# Designing a minibinder for ALG13

The target is the UDP-N-acetylglucosamine transferase subunit ALG13.

Target sequence: MPANERAVFVTVGTTKFETLVERVDSLELLRALKDKGYTKLVIQKGNGSYCPSVIVPKGQTKGTTEGVDVEYFDYSPSLAAYITSAALVISHAGSGSIFETLTAGVPLIVVPNPLLMDNHQVELGEQLAAMGHLVSAAPEQLLAAVRSFDPARLKPYVKGSAAGMAAAIDKQLGFTP

Starting binder: MRKLEVIDVELSENPRKVSRKEAMKIVENTVAYYEGVPVKSVSLDKDGDYAFVYVKTETHFFVFAIPREVVID

Here is the predicted structure of the unmutated complex.
């Protein structure tokens, strides 16, 4: 394991979130990450048509810009290794990405898609942010959120204490008819 | 200020497969029973390895993470 590598992983999951990819494709954001000691930026962008071209040489999927290694890709069969090896995850508001990241104990910034603001996934991210488990930032607020980000201020995520309910649900699902 | 409960359902038996509607009803009824209050909303969304069931009461937001393979369309 590289002792000096501190990677930032950006993910849109299976969604199309070009606004997030465009905001991350920014020298100002890259410098803010560098100033906080991050050495690598990996962008999983999904199938949107926008390709990073500010922080990656045109026509390439990776490069080194201002001392930060940058790469992007559309999809991977598994994102687990990217999440568990990251020093920071910047993620769309998908509940799967949120729980995987928090369970791994990795610092998390959630960026809700404004086109999807009225679903329960967005609400979950907002409530976890209010409890201090992650930072939530709109796409236009992402740079400021990175500049002020302090992972030491995040509260560790611990699963809820409703074991009785979990056991009751397991019992109903765990028996065959 | 809000009470958020995130509940990972760890299956200990060979689970039966259920529809989205049935999964939502099981979770809704369980929450109503344990909390003793009406459920205000229930929804289900599959994401990653899980089917997430979201349940709101007046005072709580519950999220149950059920293994994806248990919930069938």
């Amino acid at each position: 394991m590289p002792a000096n590598e501190r990677a930032v992983f950006v993910t849109v999951g299976t969604t199309k979130f070009e606004t997030l990819v465009e905001r991350v494709d920014s020298l100002e954001l890259l410098r803010a990450l560098k100033d906080k000691g991050y050495t690598k930026l990996v962008i999983q962008k999904g199938n949107g048509s926008y390709c990073p071209s500010v922080i990656v040489p045109k026509g390439q999927t990776k490069g080194t810009t201002e001392g930060v290694d940058v790469e992007y890709f559309d999809y991977s069969p598994s994102l687990a290794a990217y999440i568990t090896s990251a020093a920071l995850v910047i993620s769309h508001a998908g509940s799967g990405s949120i729980f995987e990241t928090l369970t791994a104990g990795v610092p998390l910034i959630v960026v809700p898609n404004p086109l999807l603001m009225d679903n329960h996934q967005v609400e979950l991210g907002e409530q976890l942010a209010a409890m201090g488990h992650l930072v939530s930032a709109a796409p236009e607020q992402l740079l400021a959120a990175v500049r002020s980000f302090d992972p030491a201020r995040l509260k560790p995520y611990v699963k809820g204490s409703a074991a009785g309910m979990a056991a009751a649900i397991d019992k109903q699902l765990g028996f065959t008819p | 200020m809000r009470k958020l409960e995130v509940i990972d359902v760890e299956l200990s038996e060979n689970p039966r497969k259920v529809s989205r509607k049935e999964a939502m009803k099981i979770v809704e009824n369980t929450v109503a029973y344990y909390e003793g209050v009406p459920v205000k909303s229930v929804s289900l969304d599959k994401d990653g390895d899980y089917a997430f069931v979201y349940v709101k009461t007046e005072t709580h937001f519950f999220v149950f993470a059920i293994p994806r393979e248990v919930v069938i369309d």

None of these binders was made or assayed, so every structure and binding effect is a prediction.

## 1. V6W and V63Y

Problem: Binder V6 rests against target F99 and shares a backbone hydrogen bond with G160. Binder V63 grazes target F99 and L124. How do V6W and V63Y fare against the starting design, our first incumbent?

Solution: Predicted affinity falls sharply, and the incumbent stays. No reliable binding pose emerges. Two large rings may overcrowd the surface around target F99, though neither can be blamed alone.

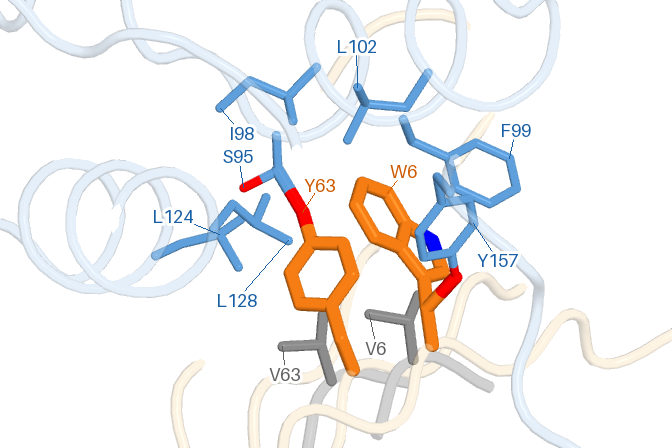
V6W and V63Y near target F99, L124 and L128, with old side chains gray, new ones orange and target residues blue. The close-ups each come from a single predicted structure, whose polar contacts are dashed; the text follows the consensus of the predictions, so the two can differ.

## 2. D8M and F52A

Problem: Binder D8 forms a salt bridge with target K159, while binder F52 covers target S95, G96 and F99. What follows from the strand replacements D8M and F52A?

Solution: Predicted affinity holds about level, so neither is kept. M8 meets target I98, F99, L128 and Y157, while A52 only brushes target S95. The new hydrophobic packing may offset the lost ring and salt bridge.

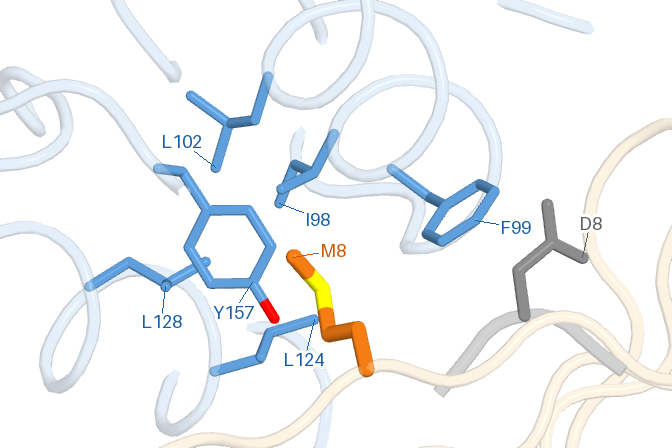
D8M near target I98, F99, L128 and Y157, with the old binder laid onto the new pose.

## 3. D45G, F61R and F62E

Problem: In the binder's sheet, D45 hydrogen-bonds to target Q121, F61 lies against target E123, L124 and Q127, and F62 touches target M165. What do D45G, F61R and F62E do?

Solution: Predicted affinity falls, and the variant is dropped. Its placement is uncertain, but putting charges beside hydrophobic target residues while removing a hydrogen-bonding side chain is plausibly costly.

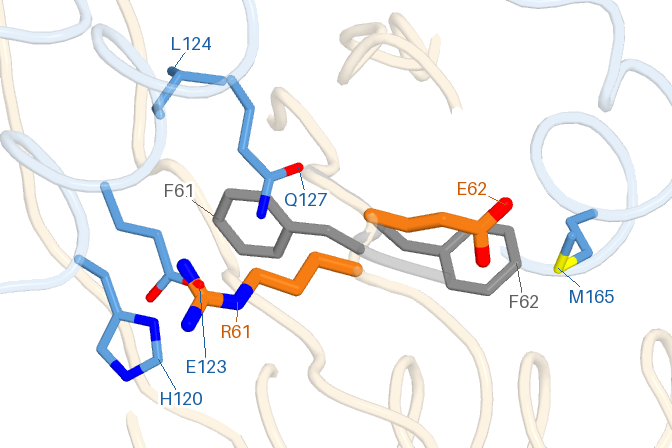
F61R and F62E laid onto the earlier design's pose, near target E123, L124, Q127 and M165.

## 4. T30V and D47E

Problem: Binder helix residue T30 touches target M165 and I169. Binder strand residue D47 hydrogen-bonds to the backbone of target S95 and G96. How does a variant with T30V and D47E compare?

Solution: Predicted affinity rises, making this the incumbent. V30 adds contact with target A168. E47 keeps the backbone bonds, reaches target G94 and hydrogen-bonds to target H92. Trading a hydroxyl for a methyl probably suits the hydrophobic patch, although the longer acid could also contribute.

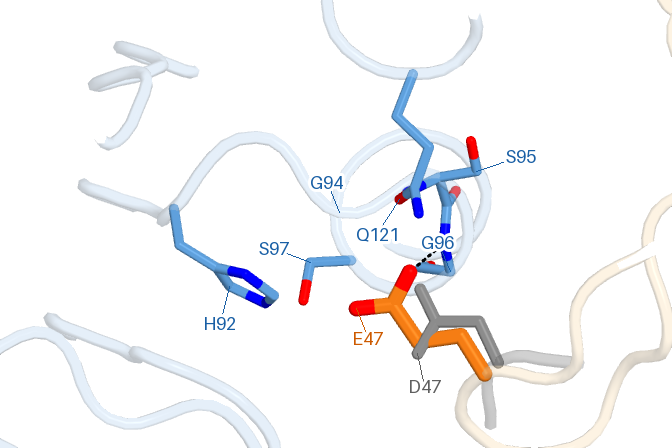
D47E beside target H92, G94, S95 and G96.

## 5. Y34F and E35M

Problem: On the binder's helix, Y34 contacts target G164, M165 and A168 and hydrogen-bonds to the G164 backbone. Its neighbor E35 skims target M165. What happens with Y34F and E35M?

Solution: A large fall in predicted affinity leaves the incumbent in place. Phenylalanine lacks tyrosine's hydrogen-bonding hydroxyl, but without a dependable model of the complex, the cause remains open.

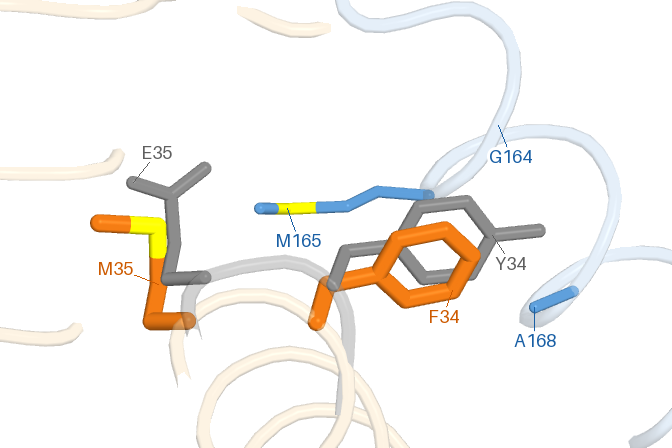
Y34F and E35M beside target G164, M165 and A168.

## 6. Y50A and F64Y

Problem: In the binder's sheet, Y50 leans on target F99, and F64 on target M165 and I169. What is the effect of Y50A with F64Y?

Solution: Predicted affinity falls steeply, and both are discarded. The variant finds no convincing pose. Alanine may give up useful packing, while tyrosine may bury a hydroxyl among nonpolar side chains.

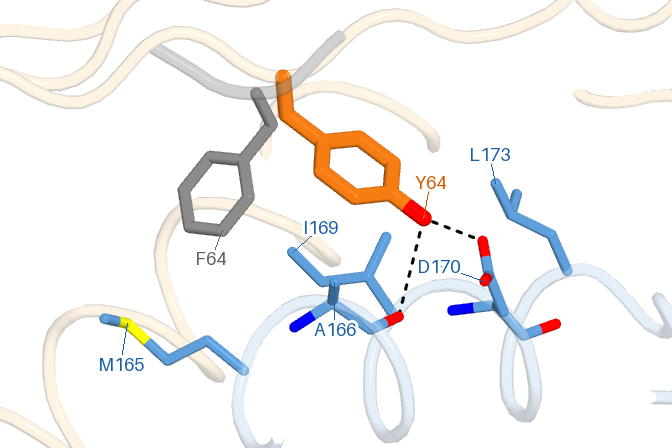
F64Y near target M165, I169 and L173.

## 7. R16D and E47L

Problem: Binder loop residue R16 hydrogen-bonds to the target backbone at Q172 and L173. Binder E47 bonds to target H92 and the S95 and G96 backbone. How do R16D and E47L fare?

Solution: The incumbent stays, as predicted affinity falls a long way. New contacts cannot be trusted. Leucine cannot make the acid's hydrogen bonds, nor can aspartate donate arginine's, so either replacement could remove a polar anchor.

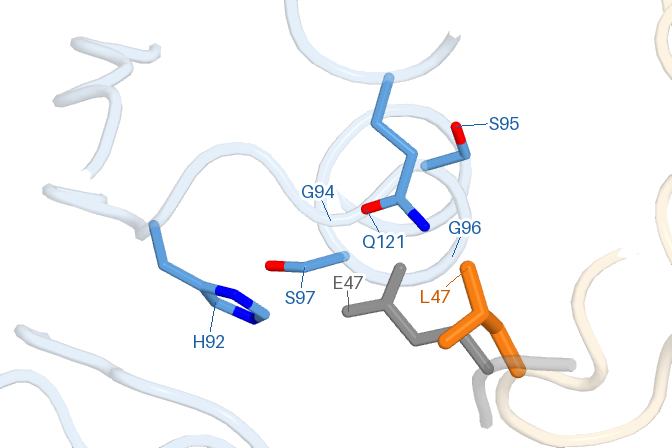
E47L beside target H92, S95 and G96.

## 8. L4Y and A65V

Problem: Binder loop residue L4 nestles against target L124, Q127 and L128, and binder strand residue A65 meets target F99. What comes of L4Y and A65V?

Solution: Predicted affinity falls greatly, so neither carries forward. The bound arrangement is unresolved, leaving crowding by the larger side chains only a guess.

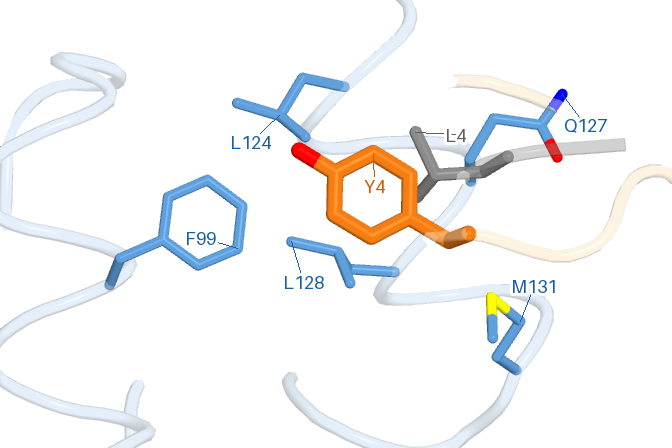
L4Y near target L124, Q127, L128 and M131.

## 9. E35M and A65M

Problem: Binder E35 only just reaches target M165, and binder A65 touches target F99. What do E35M and A65M bring?

Solution: Predicted affinity rises, and the incumbent takes both. M35 settles against target M165, M65 has no lasting target contact, and binder K3 now meets target A130 and M131. Methionine plausibly extends the hydrophobic patch, though its share is not isolated. Evidently E35M can be tolerated, despite variant 5.

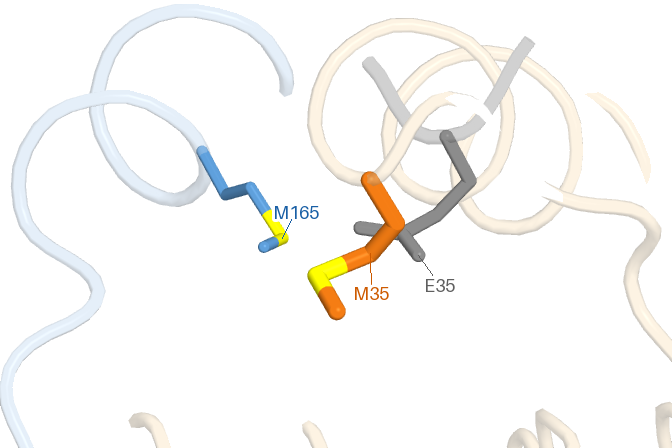
E35M beside target M165.

## 10. M24E, Y34F and E47D

Problem: Binder helix residue M24 has no stable target partner. Binder Y34 bonds to the target G164 backbone, and binder E47 now touches target G94 and bonds to the S95 backbone. What results from M24E, Y34F and E47D?

Solution: Predicted affinity falls heavily, and the variant is set aside. F34 keeps its packing but loses the hydrogen bond, D47 switches to target Q121, and E24 stays off the interface. Elsewhere, contacts with target H120, D170 and F175 are lost. A charge at position 24 might unsettle the binder's own fold.

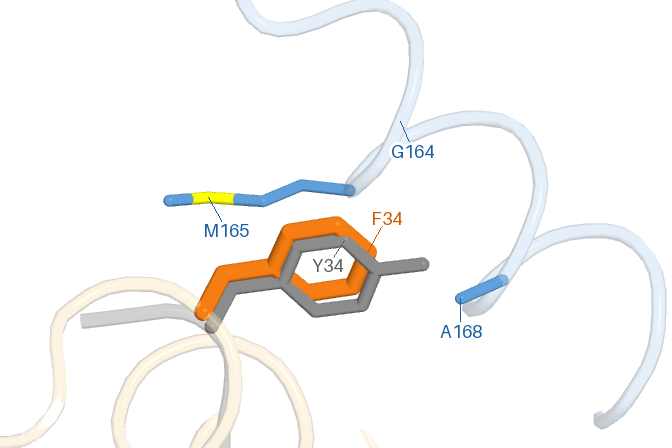
Y34F beside target G164, M165 and A168.

## 11. Y33K, Y34F and E47D

Problem: Binder helix residue Y33 makes no persistent target contact, while binder Y34 and E47 bond to target G164 and S95, respectively. What if Y33K accompanies Y34F and E47D?

Solution: Predicted affinity is essentially unchanged, and the incumbent remains. K33 does not engage the target, and F34 and D47 behave as in variant 10. This points toward M24E as the liability there, unless Y33K compensates here.

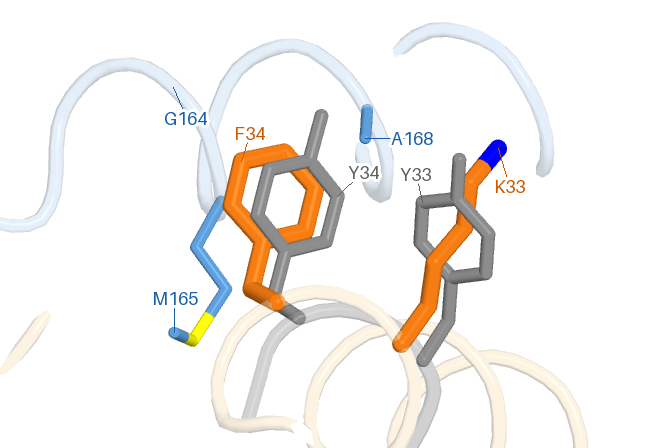
Y34F and Y33K with target G164, M165 and A168.

## 12. Y34F, V37T and E69S

Problem: Binder Y34 still bonds to target G164 and touches M165 and A168. Binder loop residues V37 and E69 lack steady target contacts. How do Y34F, V37T and E69S compare?

Solution: A rise in predicted affinity carries all three forward. F34 preserves the ring's packing, suggesting the hydroxyl is dispensable. T37 and S69 remain off the interface, so the contacts do not explain the gain.

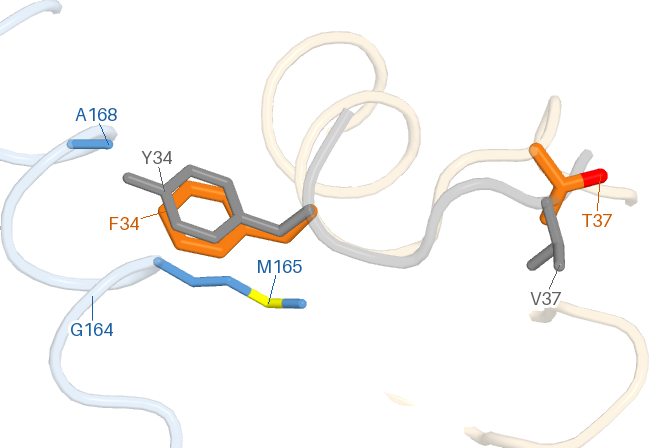
Y34F and V37T with target G164, M165 and A168.

## 13. E5K and E47D

Problem: In the incumbent, binder strand residue E5 has no regular target partner, and binder E47 now hydrogen-bonds to target Q121. What follows from E5K and E47D?

Solution: Predicted affinity rises, and this variant becomes the incumbent. K5 finds no steady partner, and D47 merely grazes target T14, G94 and Q121. These contacts offer no explanation, though the binder's reduced negative charge might matter.

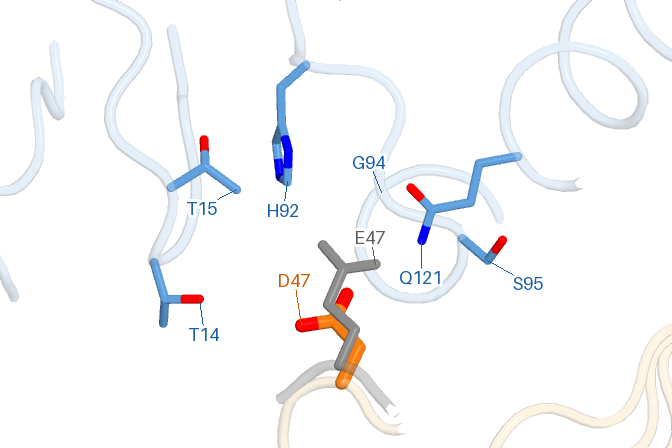
E47D near target T14, G94 and Q121.

## 14. I26M and K56A

Problem: Binder helix residue I26 sits against target I169 and Q172, and binder strand residue K56 forms a salt bridge with target E123. What do I26M and K56A do?

Solution: Predicted affinity falls, so neither is adopted. M26 trades target I169 for L173, and A56 loses touch with the target. The missing salt bridge is a likely cost, possibly alongside the shifted packing.

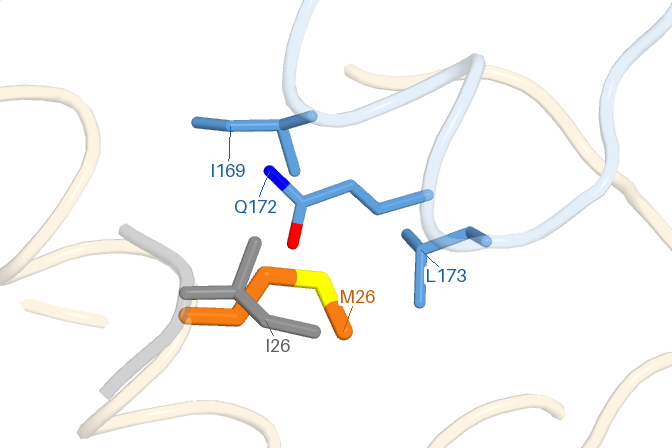
I26M beside target I169, Q172 and L173.

## 15. L4G and F34W

Problem: Binder L4 touches target Q127 and bonds to it through its own backbone. Binder F34 covers target G164, M165 and A168. How do L4G and F34W fare?

Solution: Predicted affinity falls sharply, and the incumbent stands. G4 keeps the hydrogen bond but loses its packing, nearby binder R2 and K3 lose contacts, and W34 no longer meets target A168. A looser loop, an oversized ring or both may be responsible.

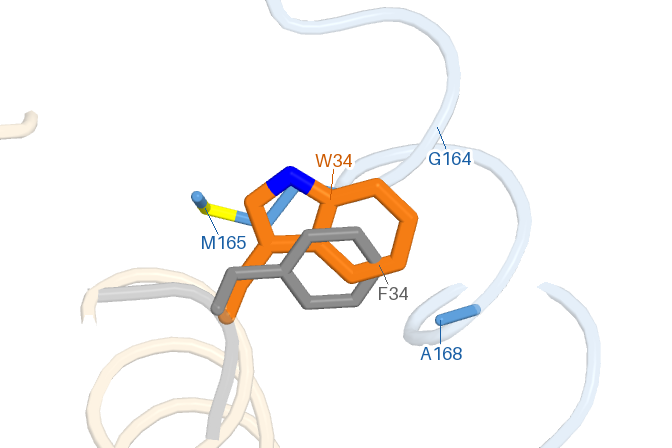
F34W beside target G164, M165 and A168.

## What the target wants

The best design is variant 13, with predicted affinity far above the start. It carries E5K, T30V, Y34F, E35M, V37T, A65M and E69S, while position 47 has returned to aspartate.

Final binder: MRKLKVIDVELSENPRKVSRKEAMKIVENVVAYFMGTPVKSVSLDKDGDYAFVYVKTETHFFVFMIPRSVVID

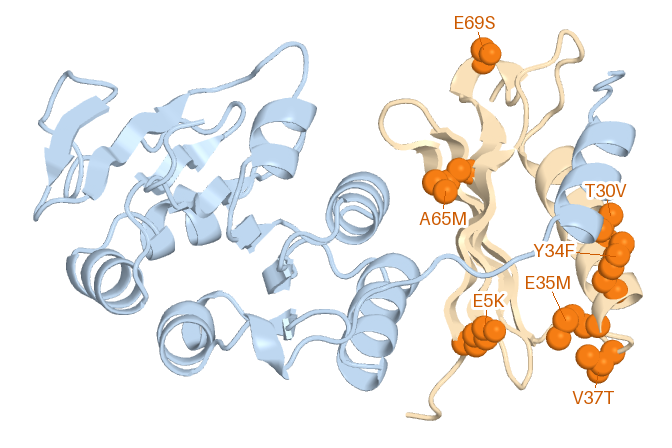
The final complex, with the target pale blue, the binder pale orange and side chains that differ from the start as orange spheres.

The predictions favor hydrophobic side chains along the target helix from G164 to L173, supplied by binder I26, V30, F34, M35, F62 and F64. Position 34 accepts phenylalanine or tyrosine. Around target F99 and L124, compact valines at binder positions 6 and 63 are favored over a pair of large rings.

Among polar contacts, the predictions favor keeping binder K56 opposite target E123, binder R16 near target Q172, and acids at binder positions 45 and 47 near target Q121. Either acid can serve at 47.

Every variant combined replacements, so the cautions are tentative: avoid charges at binder positions 61 and 62, glutamate at 24, a hydroxyl at 64, tryptophan at 34, and glycine or tyrosine at 4.